Mutating an antibody Fv against ribosomal protein uL22

An aspartate on a loop of uL22, a protein of the bacterial large ribosomal subunit, offered an antibody both a negative charge and a backbone for hydrogen bonding. Beside that loop lay helices carrying aromatic, aliphatic and charged side chains. Nothing here was measured: the structures and the effects on binding all came from computational prediction.

Target sequence: MEVKAQLRYARITARKMRLVAGLCKGMPVEKASYQLRFSPKRGAKVMSGLLDSAVSNAKEKGGIDVDNLYVKNILVDTGPMLKRFIPRSQGRATPVLKRMCHVTMILDEAK

Starting Fv: VH: QVQLVQSGAEVKKPGASVKVSCKASGYPISSFAVSWVRQAPGQGLEWMGVIYRDGKTKYAQKLQGRVTMTTDTSTSTAYMELRSLRSDDTAVYYCARRFLYALDVWGQGTTVTVSS VL: DIQMTQSPSSLSASVGDRVTITCRASEDVDFKLSWYQQKPGKAPKLLIYAVVRLYTGVPSRFSGSGSGTDFTLTISSLQPEDFATYYCQQGRRDETFGQGTKLEIK

Residues are numbered sequentially along each chain. That aspartate, target D67, faced CDR-H3 in the starting model, forming a salt bridge with heavy R98 and hydrogen bonds with heavy L100 and Y101. The light chain lay against the helical stretch around target E30 and Y34. Each round mutated the current lead, initially this Fv, and was judged against it.

In round 1, predicted affinity following light V51I and R53A, both in CDR-L2, increased. Light I51 rested against target Y34 as the valine had. The alanine only grazed target S33, giving up the arginine's hydrogen bond to target S48 and salt bridge to D52. Meanwhile heavy L100 gained a backbone hydrogen bond with target V66 and heavy R98 settled against D67, although heavy Y101 lost contact with E30 and a bond to the D67 backbone. Better seating of CDR-H3 may have outweighed the losses, but neither mutation could be credited alone. The pair became the current lead.

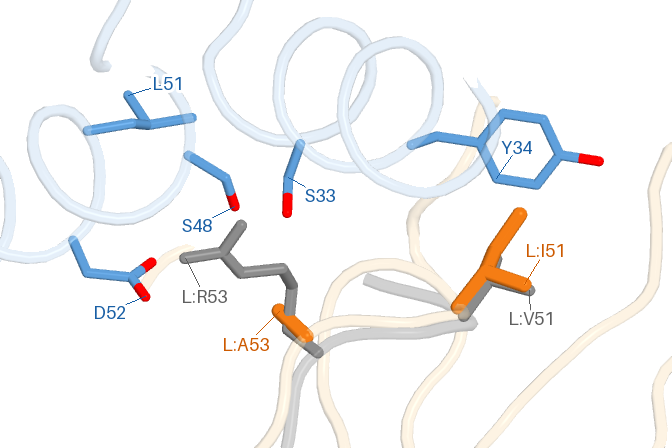
Light V51I and R53A beside target S33, Y34, S48 and D52, with old side chains in gray, new ones in orange and target residues in blue. Throughout, dashed lines are the polar contacts of just the one model drawn; the discussion ignores those that don't recur across predictions.

Round 2 tried heavy S31D in CDR-H1, which, put simply, made the modelled binder stick less tightly. The serine had only skimmed the target loop. Aspartate pressed against target G62 and hydrogen bonded to the G63 backbone, and heavy Y101 regained its bond to the D67 backbone, but heavy L100 lost its bond with target V66. A new local contact was evidently no guarantee of improvement.

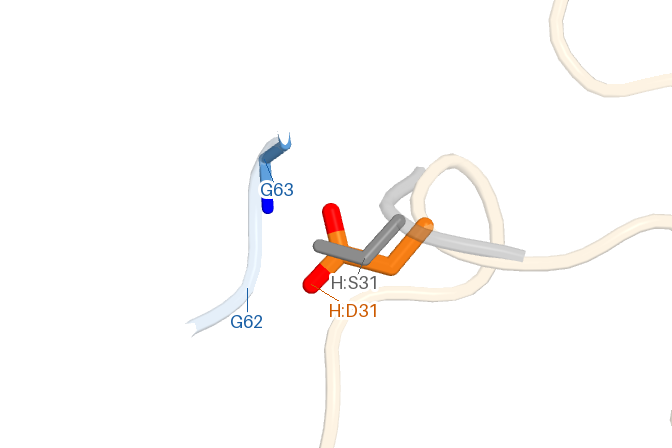
Heavy S31D beside target G62 and G63.

Bearing heavy R98H in CDR-H3, the round 3 variant was predicted to bind far less strongly. Arginine had lain against target D67 and paired with its charge, whereas the variant could not be placed reliably. Histidine is shorter and mostly neutral, so it probably could not sustain that salt bridge.

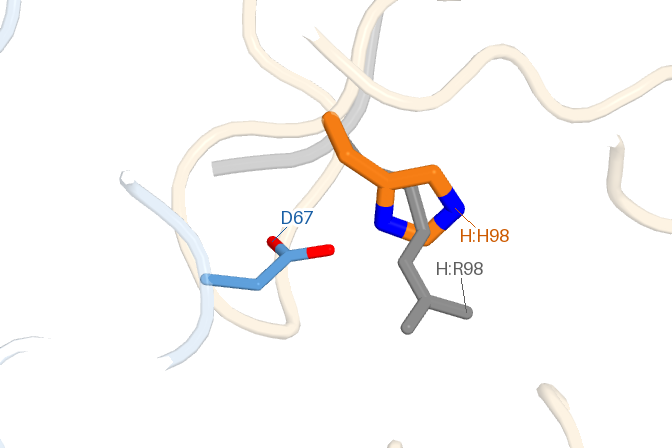
Heavy R98H laid onto the earlier design's pose, with target D67.

In round 4, light E95L in CDR-L3 lowered predicted binding sharply and left the pose uncertain. The glutamate had made no consistent contact with the target, so the contacts did not explain the result. An effect on the antibody's own loops was one possibility.

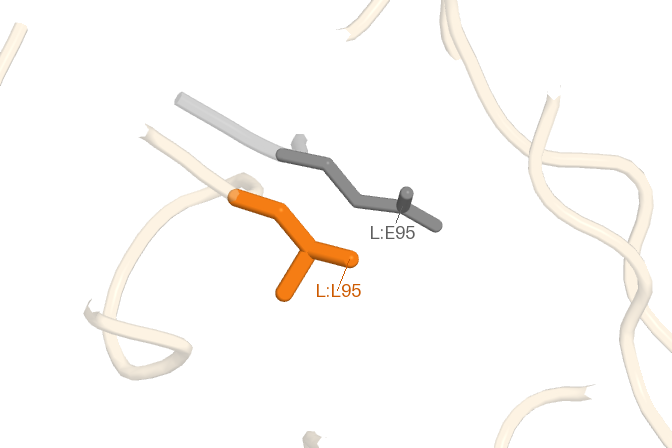
Light E95L, with no target residue close enough to be drawn.

With light F31A and K32H in CDR-L1, the round 5 complex was expected to be much less stable. Light F31 had spread its ring across target E30, K31 and Y34, while light K32 just reached E30. No dependable pose emerged. Losing the ring or the positive charge could each have mattered, and the pair could not separate them.

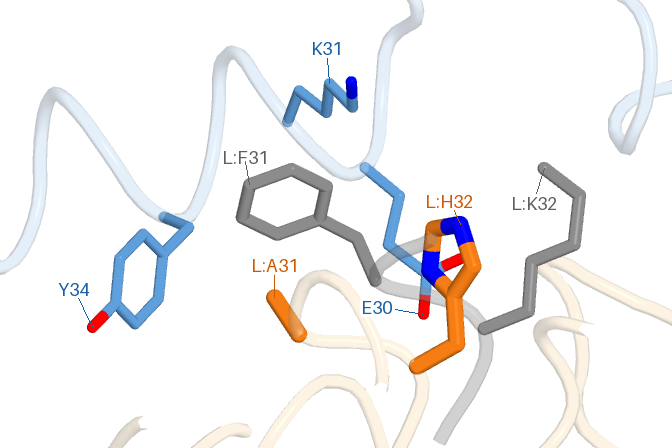
Light F31A and K32H beside target E30, K31 and Y34.

Round 6 combined heavy R98Q with light I51V: likely a far poorer binder than the current lead, by prediction. Valine restored the starting residue next to target Y34, and glutamine removed the charge facing target D67. The binding mode became unclear. This agreed with round 3 in suggesting a need for arginine, though the light mutation may have contributed.

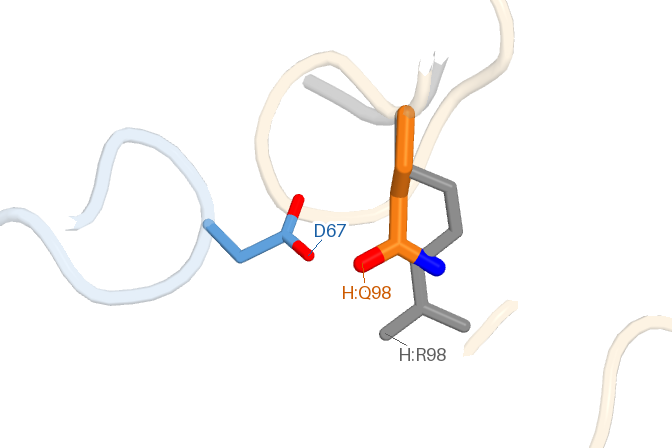
Heavy R98Q laid onto the earlier design's pose, with target D67.

In round 7, computed affinity following heavy S31I fell steeply. Isoleucine leaned on target G62, which serine had scarcely touched, and no contacts were lost elsewhere to explain the drop. Since both aspartate and isoleucine fared badly, a small side chain may suit this spot beside the target's glycines.

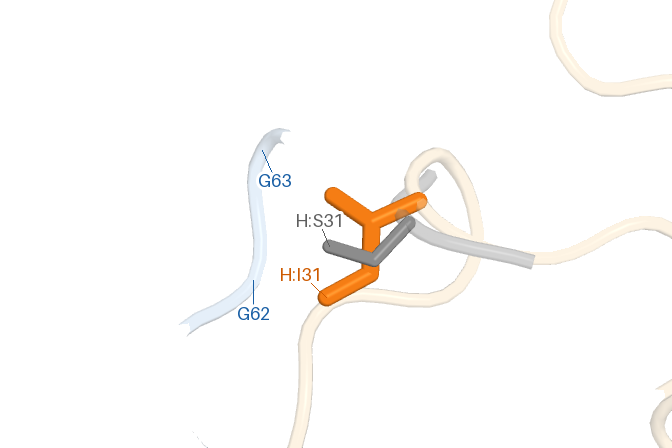
Heavy S31I beside target G62 and G63.

Round 8 paired heavy Y101R in CDR-H3 with light F31G, and the modelled binder stuck less tightly. Arginine kept the tyrosine's packing and backbone hydrogen bond at target D67, as well as its bond to N68, though heavy L100 no longer packed against D67. Glycine gave up the ring's contacts with target K31 and Y34 and hardly reached E30. The lost aromatic surface was a plausible cause, but this round alone could not show it.

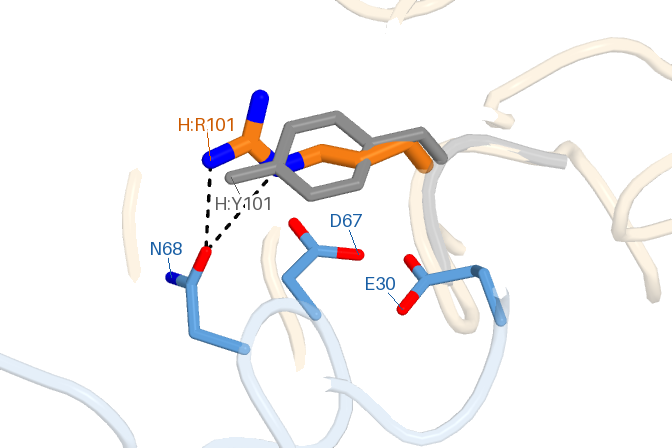
Heavy Y101R beside target E30, D67 and N68.

Carrying heavy L100Y in CDR-H3 and light A50Y in CDR-L2, the round 9 variant was predicted to bind much more weakly. The leucine had nestled against target V29, E30 and D67, and the alanine also touched E30. No credible placement was found, perhaps because two large rings crowded the same patch.

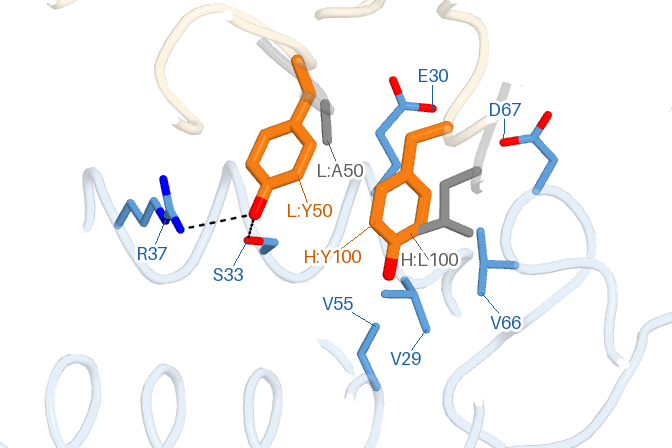
Heavy L100Y and light A50Y among target residues including V29, E30, V66 and D67.

In round 10, heavy S31P with light I51M greatly reduced predicted binding, and the pose was unresolved. Proline constrains the backbone and could have reshaped CDR-H1 next to target G62 and G63, while flexible methionine might have fitted target Y34 less well than isoleucine. Either could have been responsible.

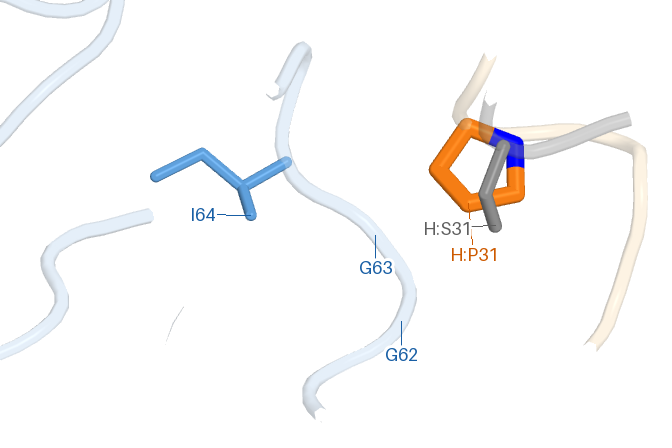
Heavy S31P beside target G62, G63 and I64.

Once the binder acquired heavy D104R in CDR-H3 and light I51T in round 11, the modelled complex was far less stable, with no trustworthy pose. Heavy D104 had formed a salt bridge with target K59, which already had heavy R97 nearby, so another positive charge would be expected to repel it. Threonine also put a polar group where isoleucine had met target Y34, and the two effects could not be disentangled.

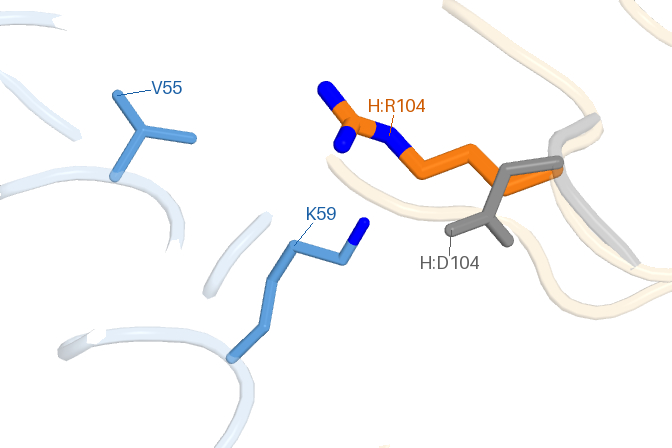
Heavy D104R laid onto the earlier design's pose, with target V55 and K59.

Round 12 introduced heavy L100R alone: a much poorer predicted binder than the current lead. Leucine had packed beside target V29 while its backbone bonded to V66 and D67. The arginine variant had no convincing pose. Despite the acidic target residues nearby, a long charged side chain apparently did not fit this partly hydrophobic spot.

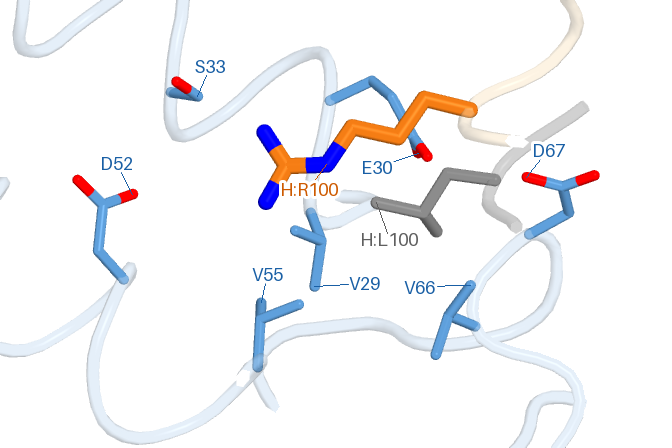
Heavy L100R among target residues including V29, E30, V55 and D67.

In round 13, predicted affinity following heavy Y101R alone rose. Arginine again preserved the contacts with target D67 and N68, and its charge plausibly suited this acidic neighbourhood. Heavy L100 lost its packing on D67, while heavy R53 in CDR-H2 gained contact with target I64 and a hydrogen bond to the G63 backbone. This variant became the current lead. It differed from round 8 only in retaining light F31, which traced that earlier decline to the glycine.

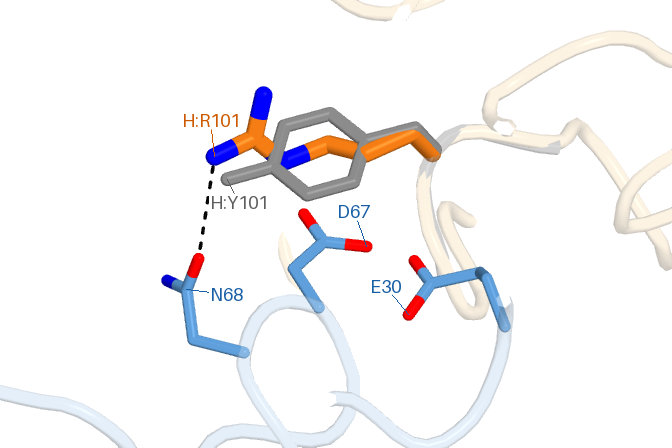
Heavy Y101R with target E30, D67 and N68.

Round 14 brought heavy L100Q and light I51M, which in the prediction made the binder stick far less tightly. In the current lead, heavy L100 touched target V29, E30 and L69, and light I51 lay on Y34. The variant's position was uncertain. A polar amide may have been a poor partner for the aliphatic residues, although methionine's share was unknown.

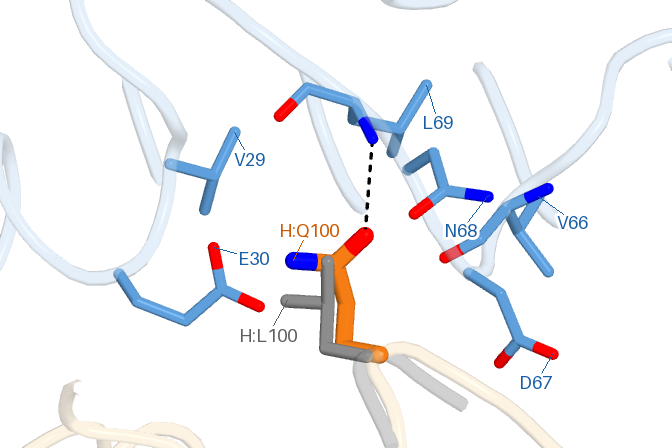
Heavy L100Q among target residues including V29, E30 and L69.

Bearing heavy F99H in CDR-H3, the round 15 variant bound far less strongly in the model. Phenylalanine had covered target V55, K59 and V66, and with histidine no reliable arrangement appeared. A smaller, polar ring was probably a poor match for the valines and the lysine's hydrocarbon stem.

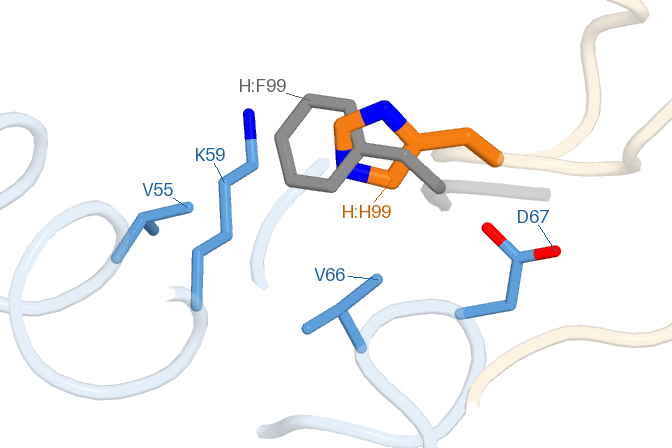
Heavy F99H beside target V55, K59, V66 and D67.

In round 16, heavy L100F cut predicted binding severely. Phenylalanine kept the leucine's packing and backbone bonds and also reached target V55, but the salt bridge between heavy D104 and target K59 disappeared. The larger ring may have displaced CDR-H3, suggesting that shape mattered here as well as hydrophobicity.

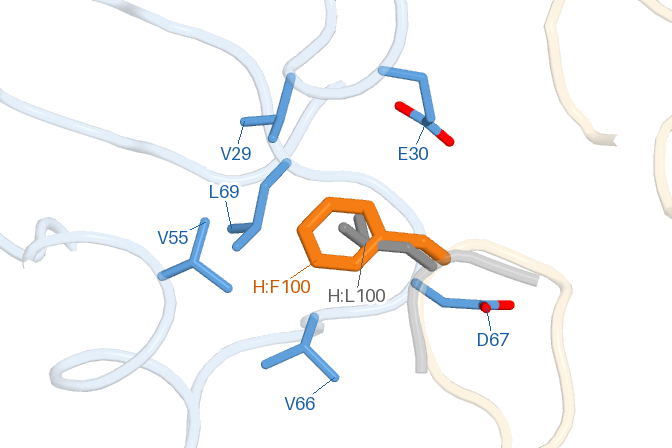
Heavy L100F among target residues including V29, E30, V55 and L69.

Given heavy A33N in CDR-H1 and heavy L100H, the round 17 complex was computed to be much less stable. Asparagine hydrogen bonded to target D65 and D67, where alanine had made only a glancing contact with D67. Histidine bonded to target E30 and reached V55, and heavy R101 gained a bond to the D67 backbone. However, histidine lost target L69 and the backbone bond with V66, and heavy F99 also slipped off V66. The added polar contacts seemingly did not compensate, though neither mutation was isolated.

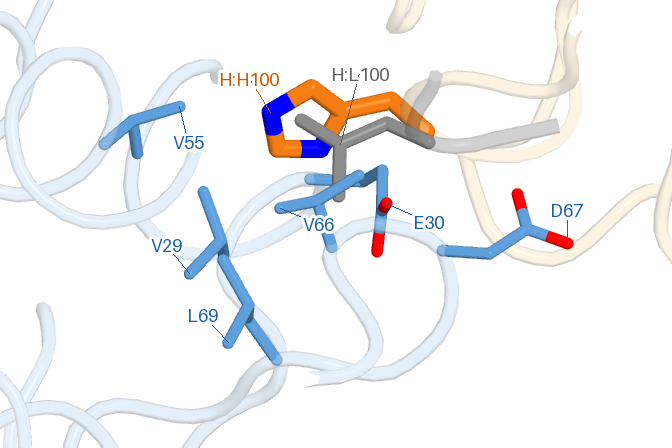
Heavy L100H among target residues including V29, E30, V55 and V66.

Round 18 tested light K32L in CDR-L1: by prediction, a far weaker binder than the current lead. The lysine had by then formed a salt bridge with target E30, which leucine cannot make, and the variant had no well-defined pose. As in round 5, removing this charge coincided with a large loss.

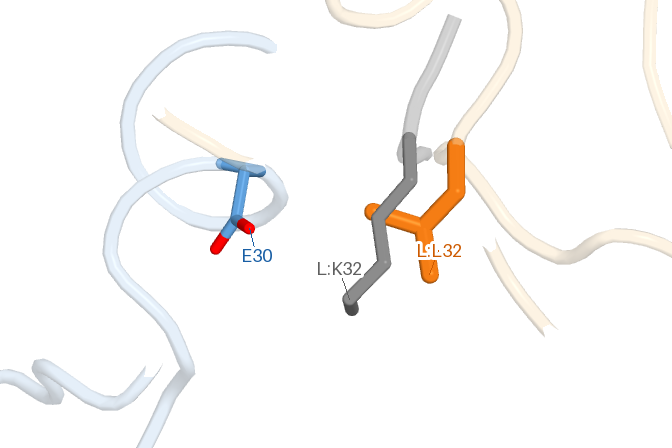
Light K32L beside target E30.

The best design overall was the round 13 lead, carrying light V51I, light R53A and heavy Y101R. It was predicted to bind far better than the starting Fv, with moderate confidence in its modelled interface.

Final Fv: VH: QVQLVQSGAEVKKPGASVKVSCKASGYPISSFAVSWVRQAPGQGLEWMGVIYRDGKTKYAQKLQGRVTMTTDTSTSTAYMELRSLRSDDTAVYYCARRFLRALDVWGQGTTVTVSS VL: DIQMTQSPSSLSASVGDRVTITCRASEDVDFKLSWYQQKPGKAPKLLIYAIVALYTGVPSRFSGSGSGTDFTLTISSLQPEDFATYYCQQGRRDETFGQGTKLEIK

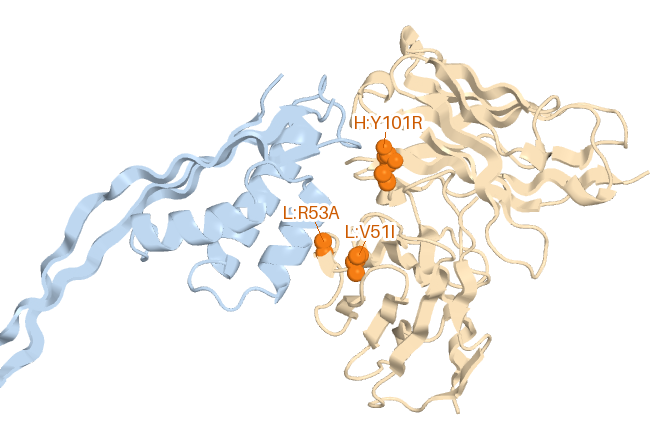
The whole final complex, with the target in pale blue, the binder in pale orange and side chains that differ from the start as orange spheres.

The predictions favored a binder that gripped the target loop through CDR-H3. That meant arginine at heavy 98 to pair with target D67, and arginine over tyrosine at heavy 101. It also meant phenylalanine at heavy 99 against target V55, K59 and V66, and leucine at heavy 100 against V29 and L69, with its backbone bonded to V66 and D67. Aspartate at heavy 104 complemented target K59, although it was never mutated alone.

On the helical side, the predictions favored an aromatic ring at light 31 and a lysine at light 32 facing target E30. Isoleucine at light 51, against target Y34, and alanine at light 53 were supported as a pair. The changes to avoid were removing the charges that met target D67 and E30, putting rings or polar side chains at heavy 100, and enlarging heavy S31. Light E95 was also best retained, even without a steady target contact.